The target is a ParB/Sulfiredoxin domain-containing protein from Coprobacillaceae.

Target sequence: MSLLSSVTRDLGMTQRVSVADVRLNDMNFYDYQDNVIDSLASSISENGQMENAIAYASEVDRNGEIDGCKYTLLGGHTRYLAICKLHESGLGDGYINISIVEKPTNELMELGLIMSNNVQRKKSQEVRYYEIQQWSKIYEEMEERPSGTKRDWIGSKIGMSGRGVDKIIKKVESQSNNMESHSVARELTLSDVIKRLKTNKKALEKTFTMLEACGCEYMSSDIINAIEILDNLIRD

Starting minibinder sequence: SRKLTIRDIVRIMRAVMNDEGPEEVKDEFARQNPLFAKLLAAFREFADEDDEEINYITLFNLLQIVYLHQ

Co-folded model of the target and the binder:
């Protein structure tokens, strides 16, 4: 077993770490509002953590100074703040579930990873489940209910299909059977990966079009190569 | 002219993704960086996508290009 194989095996693992060991990333550019933080905190308090934050290991901050932390966030800023808020209120143990990834080699790469983890603007599984719970309570209290199924009605309120609503409920109920103190990260499916690749490819194609439009084609050879690589990955 | 820094990219993306004066921030940097001004004009002309996610990634790609080629 090579040393490289041993190190590679440890990357991407889920760990529970104290929020005191976790450093916020000062390059994070998506600000979450207090109502989103509070909703996530309420869901974590009621339902447990359902998704991991993403971090890389670092004993030092951006300036190379030791600050007592061991990890720097790449994604999950709102989750971190929600867990901190619960802990300060005497709720929860102040631990956050993280997926550890390789430290980026430079700041531009780090910023790209932050972008990749924040661009989808999708609500976490905990927030989605909490929304379903609240709309379900409203539906059960209605004197006159809309035609169709409850799941379809809930889906219309939160921007998803009734099938999507059932999928979230079933996934969360499956996770609840695994013990309350145990949190389970949402695993990326092959479909999730392919969707991300298609989104990135489309953005690169638009980037290329804009470079052509302004006479900057000399900047485009790497973009064309990247598009071809993504095409090959998607076809497979 | 003023070179775009990593902090400038963060500031622009923060304004855009949080809808906190995004056009004003982009215009501020465009006045100070001719390459960004050129690419921003192309972005405004050709970004007719109704997919907000694609537009964010495309703008970020252009900002990276400015950073690397300025």
């Amino acid at each position: 077993m090579s040393l490289l194989s041993s190190v590679t095996r440890d990357l991407g693992m889920t760990q529970r770490v104290s929020v005191a060991d976790v450093r916020l990333n000062d390059m994070n550019f998506y600000d979450y509002q207090d109502n989103v933080i509070d909703s996530l905190a309420s869901s974590i308090s009621e339902n447990g953590q359902m998704e991991n934050a993403i971090a890389y290991a670092s004993e030092v901050d951006r300036n190379g100074e030791i600050d007592g932390c061991k990890y720097t966030l790449l994604g999950g800023h709102t989750r971190y703040l929600a867990i901190c808020k619960l802990h300060e209120s005497g709720l929860g143990d102040g631990y956050i579930n993280i997926s550890i990834v390789e430290k980026p080699t430079n700041e531009l790469m780090e910023l790209g990873l932050i972008m990749s983890n924040n661009v989808q603007r999708k609500k976490s599984q905990e927030v989605r489940y909490y929304e379903i719970q609240q709309w379900s309570k409203i539906y059960e209290e209605m004197e006159e209910r809309p035609s169709g199924t409850k799941r379809d009605w809930i889906g219309s309120k939160i921007g998803m299909s009734g099938r999507g609503v059932d999928k979230i409920i079933k996934k969360v109920e499956s996770q609840s059977n695994n013990m309350e103190s145990h949190s389970v990260a949402r695993e990326l499916t092959l479909s999730d990966v392919i969707k991300r690749l298609k989104t990135n490819k489309k953005a690169l194609e638009k980037t290329f079009t804009m470079l052509e439009a302004c006479g900057c084609e000399y900047m485009s050879s790497d973009i064309i190569n990247a598009i071809e690589i993504l095409d090959n990955l998607i076809r497979d | 002219s003023r070179k775009l820094t990593i902090r400038d990219i963060v500031r622009i993306m923060r304004a855009v993704m949080n809808d906190e004066g995004p056009e004003e921030v982009k215009d501020e940097f465009a006045r100070q960086n001719p390459l960004f001004a050129k690419l921003l004009a192309a972005f405004r002309e050709f970004a007719d996508e109704d997919d907000e996610e694609i537009n964010y990634i495309t703008l970020f790609n252009l900002l990276q290009i400015v950073y690397l080629h300025q």

All structures and changes in binding described here are computed predictions, untested by experiment.

The first mutant gives the binder methionine in place of Phe46 and arginine in place of Tyr56, and is predicted to be neutral. Met46 keeps the ring's contacts with target Met210 and Ala213 and adds Thr209. Arg56 trades packing for a hydrogen bond to the backbone of target Val119, but repulsion from nearby Arg121 may offset this. The starting design remains the baseline.

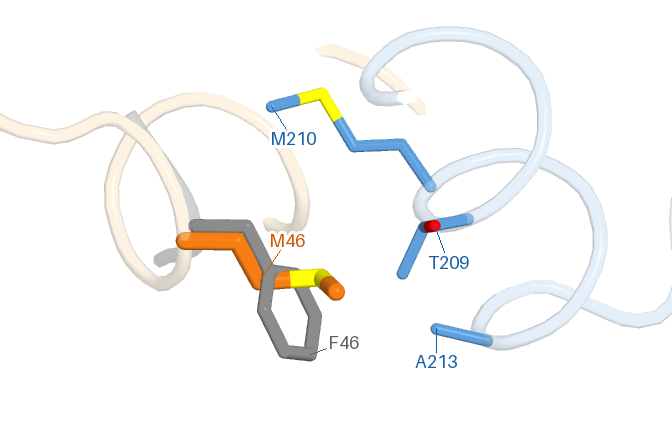
Methionine in place of Phe46, with the old side chain gray, the new one orange, and target Thr209, Met210 and Ala213 blue. The close-ups each come from a single predicted structure, whose polar contacts are dashed; the discussion ignores those that don't recur across predictions.

With leucine in place of both Met13 and Asn18 in binder helix 1, the modelled interface deteriorates sharply. Leu13 still meets target Met115 but loses Phe29. Leu18 cannot make asparagine's side-chain hydrogen bonds to the target backbone at Phe29 and Asp31, and the bonds from binder Arg14 and Met17 also disappear, suggesting that this polar network anchors the helix.

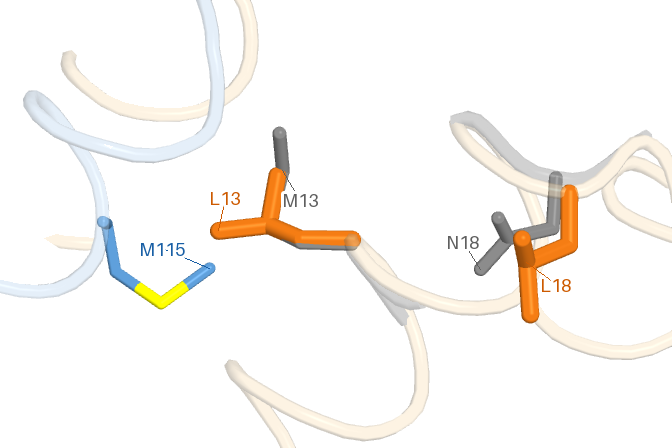
Leucine in place of Met13 and Asn18 near target Met115, with the old binder laid onto the new pose.

Alanine in place of Val10, leucine in place of Phe43 and arginine in place of Glu53 are predicted to weaken binding greatly. No reliable placement emerges. In the baseline, Val10 meets target Met27, Phe29 and Leu111, Phe43 meets Met210, and Glu53 lies against Val119, Gln120 and Thr199. Lost hydrophobic bulk or the reversed charge could be responsible.

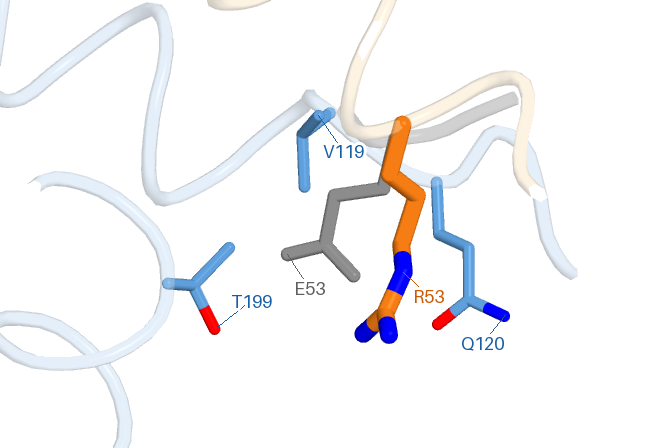
Arginine in place of Glu53, with target Val119, Gln120 and Thr199.

Glutamine in place of Glu49, asparagine in place of Ile57 and aspartate in place of Ile65 are predicted to be strongly deleterious. The binder's position becomes uncertain. Glu49 has no stable target partner in the baseline, whereas the helix 4 isoleucines cover target Val119, Ala203 and Leu211, where burying polar groups is probably costly.

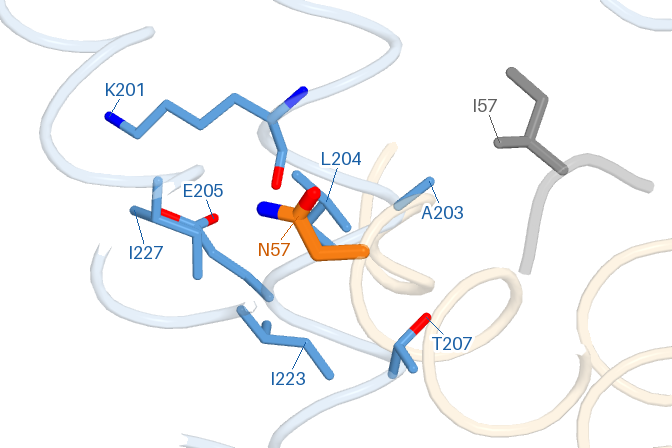
Asparagine in place of Ile57, laid onto the baseline pose near target Ala203, Leu204 and Thr207.

The modelled interface improves with methionine in place of Lys26 and lysine in place of Ala47. Position 26, in helix 2, has no lasting target contact before or after, and loop residue 47 only grazes target Met210 and now Lys206. The benefit may be indirect, since binder Asp48 and the backbone of Phe46 newly engage target Lys206. This mutant becomes the baseline.

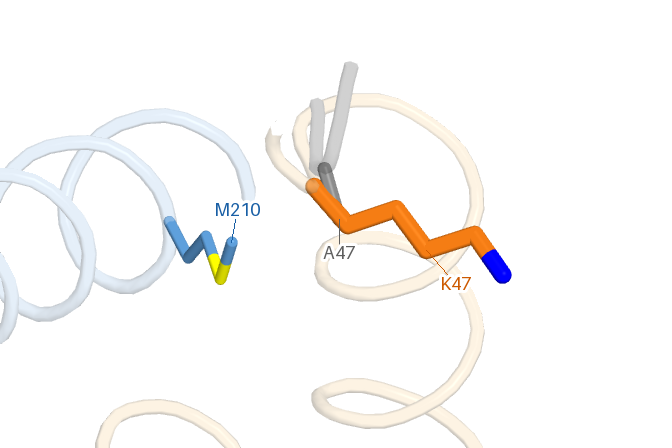
Lysine in place of Ala47, with target Met210.

Leucine in place of Lys38, threonine in place of Ile65 and alanine in place of Leu68 are expected to weaken binding severely. The complex cannot be modelled with confidence. In the baseline, Lys38 contacts target Cys214, Ile65 contacts Leu211 and Met219, and Leu68 contacts Leu108, so the shorter replacements may remove too much packing at once.

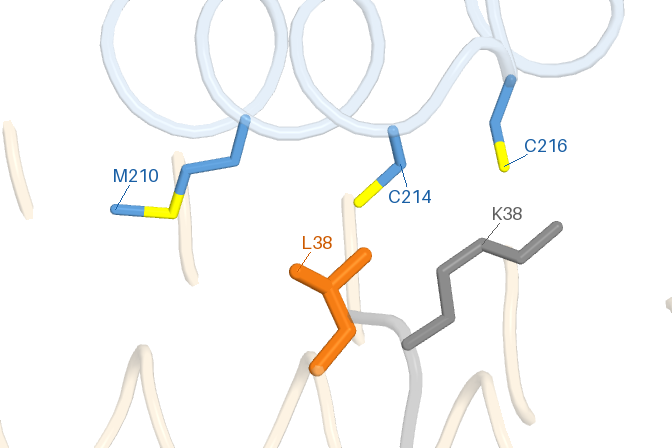
Leucine in place of Lys38, laid onto the baseline pose beside target Met210, Cys214 and Cys216.

A mutant with methionine in place of Phe46, valine in place of Ile54 and asparagine in place of Gln64 is predicted to be beneficial. Met46 again reaches target Thr209, Val54 gives up Thr199 but retains Lys202, Ala203 and Lys206, and Asn64 sits more closely against Leu108. Binder Asp51 also gains a salt bridge to target Lys202. No single mutation can be credited, and all three enter the baseline.

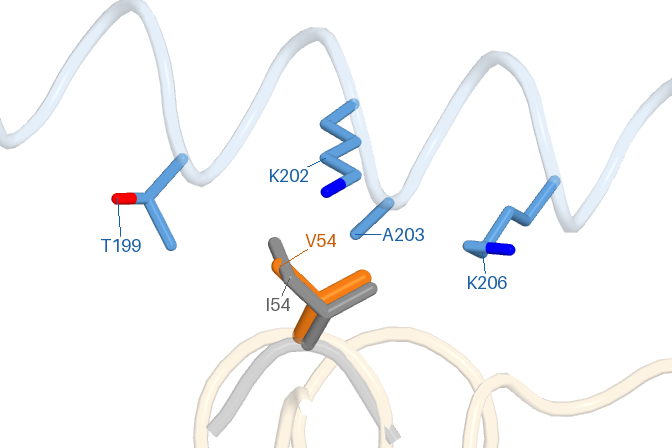
Valine in place of Ile54, with target Thr199, Lys202, Ala203 and Lys206.

Serine in place of Leu35, glutamate in place of Ala42 and leucine in place of Glu53 make the modelled interface deteriorate markedly. In helix 3, Ser35 loses target Met219, and Glu42 brings a charge against Met210, Ala213 and Cys214, probably a poor match for that nonpolar patch. Leu53 exchanges target Gln120 for Thr199.

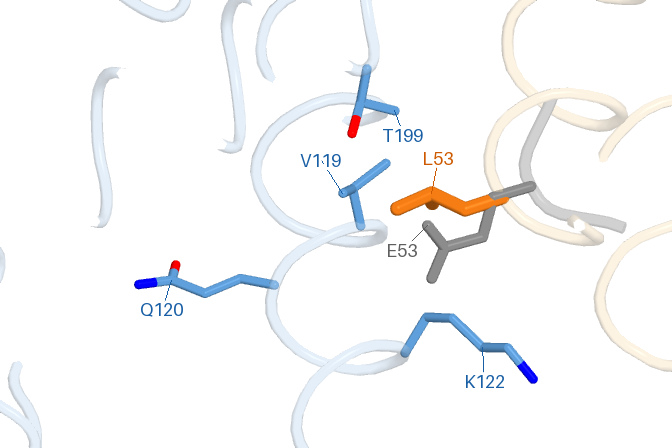
Leucine in place of Glu53, with target Val119, Gln120, Lys122 and Thr199.

Phenylalanine in place of Met17 and glutamine in place of Asn64 leave predicted binding about the same. The ring keeps methionine's contacts and adds packing against target Tyr30 and Arg121, while either amide at position 64 meets target Leu108. The extra contact brings no evident benefit, and the baseline stands.

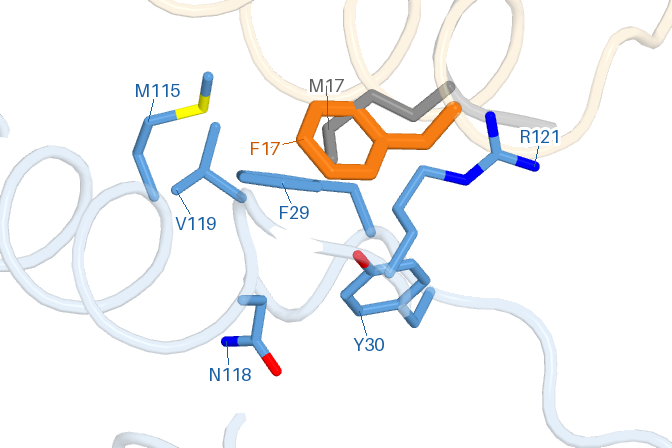
Phenylalanine in place of Met17, with target Phe29, Tyr30, Met115 and Arg121.

Predicted binding weakens greatly with serine in place of Val54, isoleucine in place of Thr58 and tryptophan in place of Asn64. Ser54 merely brushes target Ala203, where valine also lies against Lys202 and Lys206. Ile58 adds target Ala203 and Trp64 retains Leu108. Lost packing at position 54 is a plausible cause, though the two larger residues may also fit poorly.

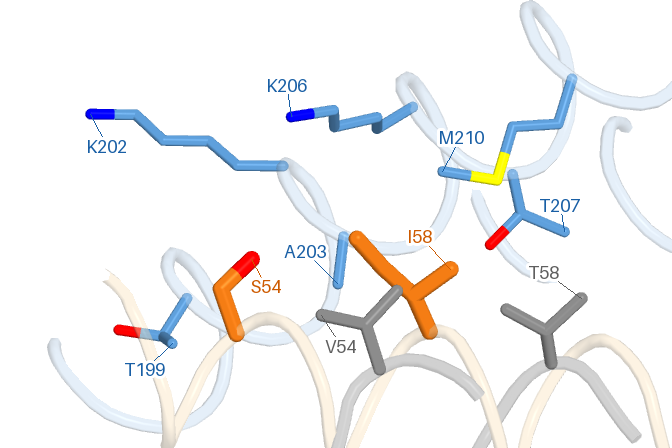
Isoleucine in place of Thr58 and serine in place of Val54, with target Lys202, Ala203, Lys206 and Met210.

Leucine in place of Met17, aspartate in place of Glu20 and threonine in place of Ile65 are predicted to be neutral. Leu17 loses target Met115 and the hydrogen bond to Arg121 but gains Tyr30, while Asp20 avoids the like charge of target Asp31, perhaps compensating. Thr65 preserves contact with target Leu211 and Met219, so it may not explain the earlier loss involving it. The baseline is unchanged.

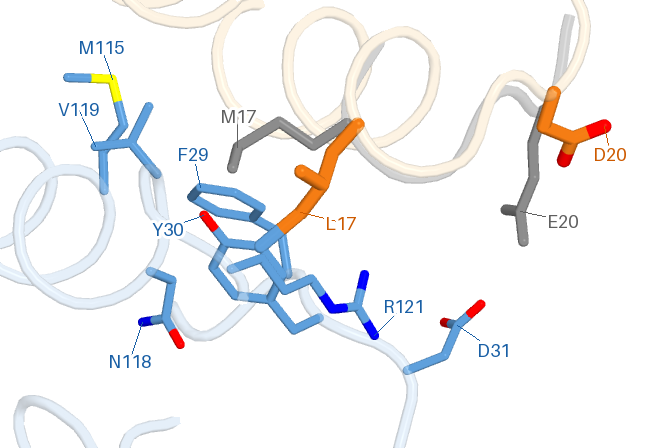
Leucine in place of Met17 and aspartate in place of Glu20, with target Phe29, Tyr30, Asp31 and Arg121.

With tyrosine in place of Phe43, leucine in place of Val54 and phenylalanine in place of His69, the modelled interface deteriorates. Each keeps its target partners (Met210, the Lys202 to Lys206 stretch and Met219, respectively), so direct contacts do not explain this. Elsewhere, binder Asp51 and Thr58 lose target Lys202 and Lys206, which may contribute.

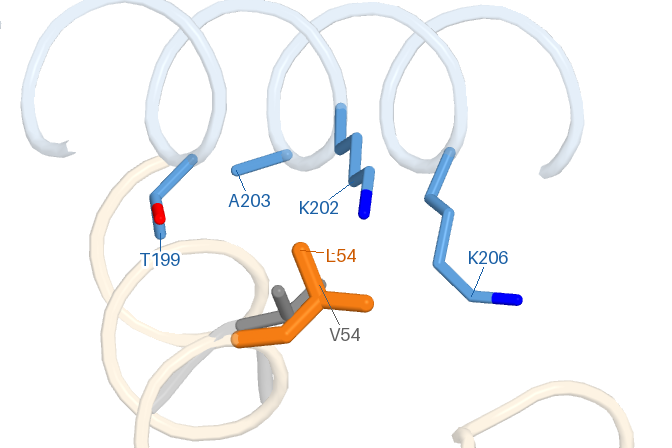
Leucine in place of Val54, with target Thr199, Lys202, Ala203 and Lys206.

Valine in place of Leu39, glutamine in place of Ile57 and phenylalanine in place of Asn61 are predicted to be highly deleterious. The shorter Val39 scarcely reaches target Leu211 and Cys214. Gln57 loses target Val119 and sets a polar group against Met115 and Ala203. Phe61 gains packing but forfeits the hydrogen bond to target Thr207. Any of these could matter.

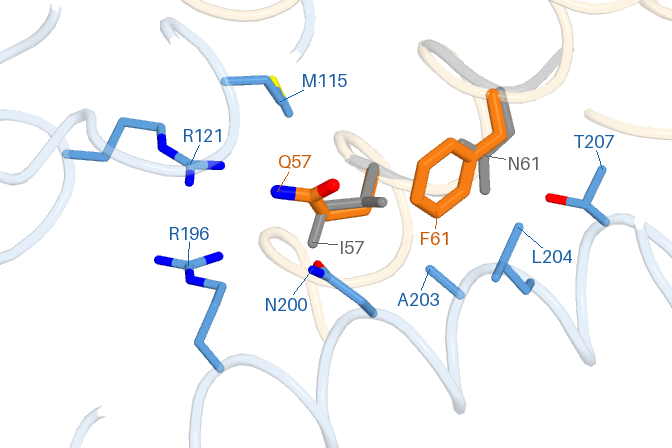
Glutamine in place of Ile57 and phenylalanine in place of Asn61, with target Met115, Ala203, Leu204 and Thr207.

The modelled interface holds steady with aspartate in place of Glu23 and glutamine in place of Asn64. Neither acid at position 23 engages the target consistently. Gln64 stays against target Leu108 and adds a hydrogen bond to Ser2, apparently worth little. Neither mutation is kept.

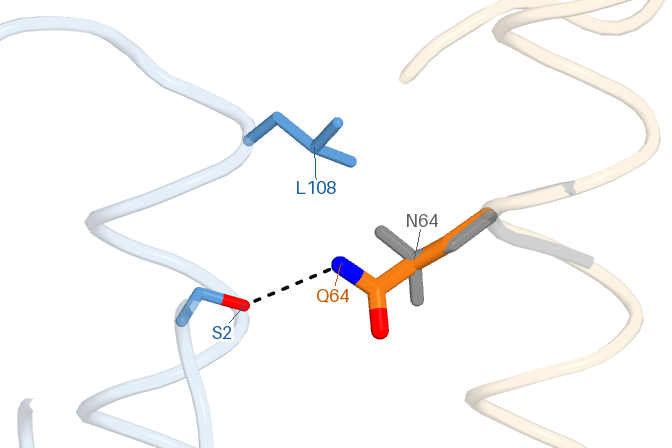
Glutamine in place of Asn64, with target Ser2 and Leu108.

Arginine in place of both Ala42 and Thr58 is predicted to weaken binding substantially. Both positions lose target Met210: Arg42 meets Cys214 instead, and Arg58 sits near the like charge of Lys206. Binder Asp51 also loses its salt bridge. Long, positive side chains seem ill suited to these sites.

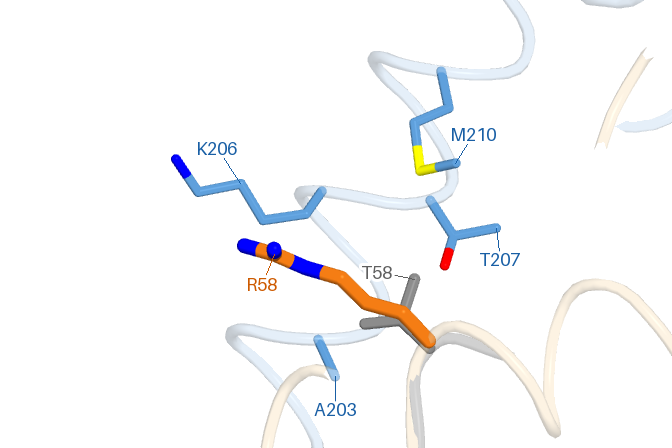
Arginine in place of Thr58, with target Ala203, Lys206, Thr207 and Met210.

Phenylalanine in place of Met17, tyrosine in place of Phe43 and alanine in place of Tyr56 are predicted to strengthen binding. Phe17 adds target Tyr30, Asn118 and Val119 to methionine's contacts, Tyr43 stays against Met210, and Ala56 largely withdraws from Val119. Binder Ile57 gains target Met115. Since Phe17 and Tyr43 each appear earlier in mutants without a gain, trimming position 56 may let neighbouring side chains settle better, though no mutant isolates this. All three are kept.

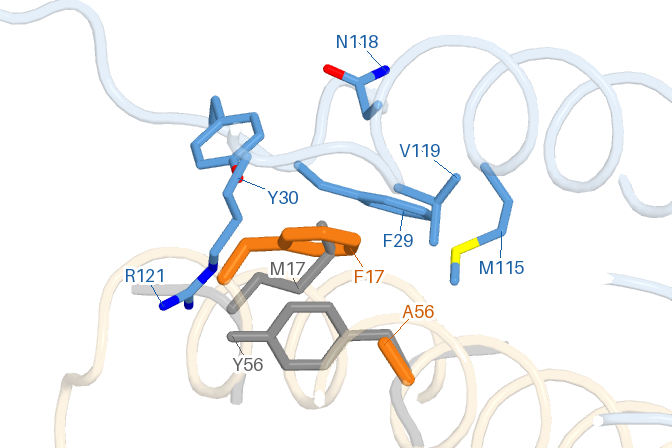
Phenylalanine in place of Met17 and alanine in place of Tyr56, with target Phe29, Tyr30, Met115, Asn118 and Val119.

This mutant is the best design overall, with predicted binding far better than at the start. Its sequence is: SRKLTIRDIVRIMRAVFNDEGPEEVMDEFARQNPLFAKLLAAYREMKDEDDEEVNAITLFNLLNIVYLHQ

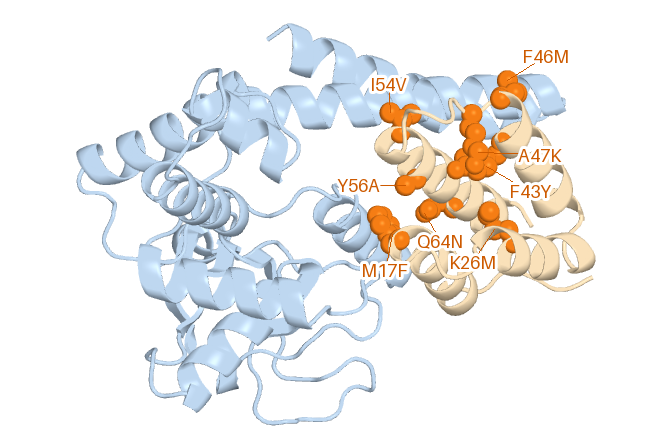
The final complex, with the target pale blue, the binder pale orange and side chains that differ from the start as orange spheres.

The predictions favor a binder that covers two largely hydrophobic target surfaces, although grouped mutations make each position's role an inference. On the surface around target Phe29, Leu108, Leu111, Met115 and Val119, they favor keeping binder Val10, Met13 and Leu68, with a sizeable nonpolar residue at 17, best seen as phenylalanine alongside Ala56. Binder Arg14 and Asn18 supply hydrogen bonds to the adjoining target backbone.

On the surface from target Lys202 to Met219, they favor leucines at binder positions 35 and 39, a small residue at 42, an aromatic ring at 43, methionine or phenylalanine at 46, and branched nonpolar residues such as Val54 and Ile57. They also favor a compact Thr58, Asn61 bonded to target Thr207, and Asp51 paired with target Lys202. Binder position 64 accepts either amide, and 65 can tolerate threonine. The predictions disfavor charges against the nonpolar patches, polar replacements at 35, 54 or 57, positive charge at 58 beside target Lys206, and trading the hydrogen bonds of Asn18 or Asn61 for hydrophobic bulk.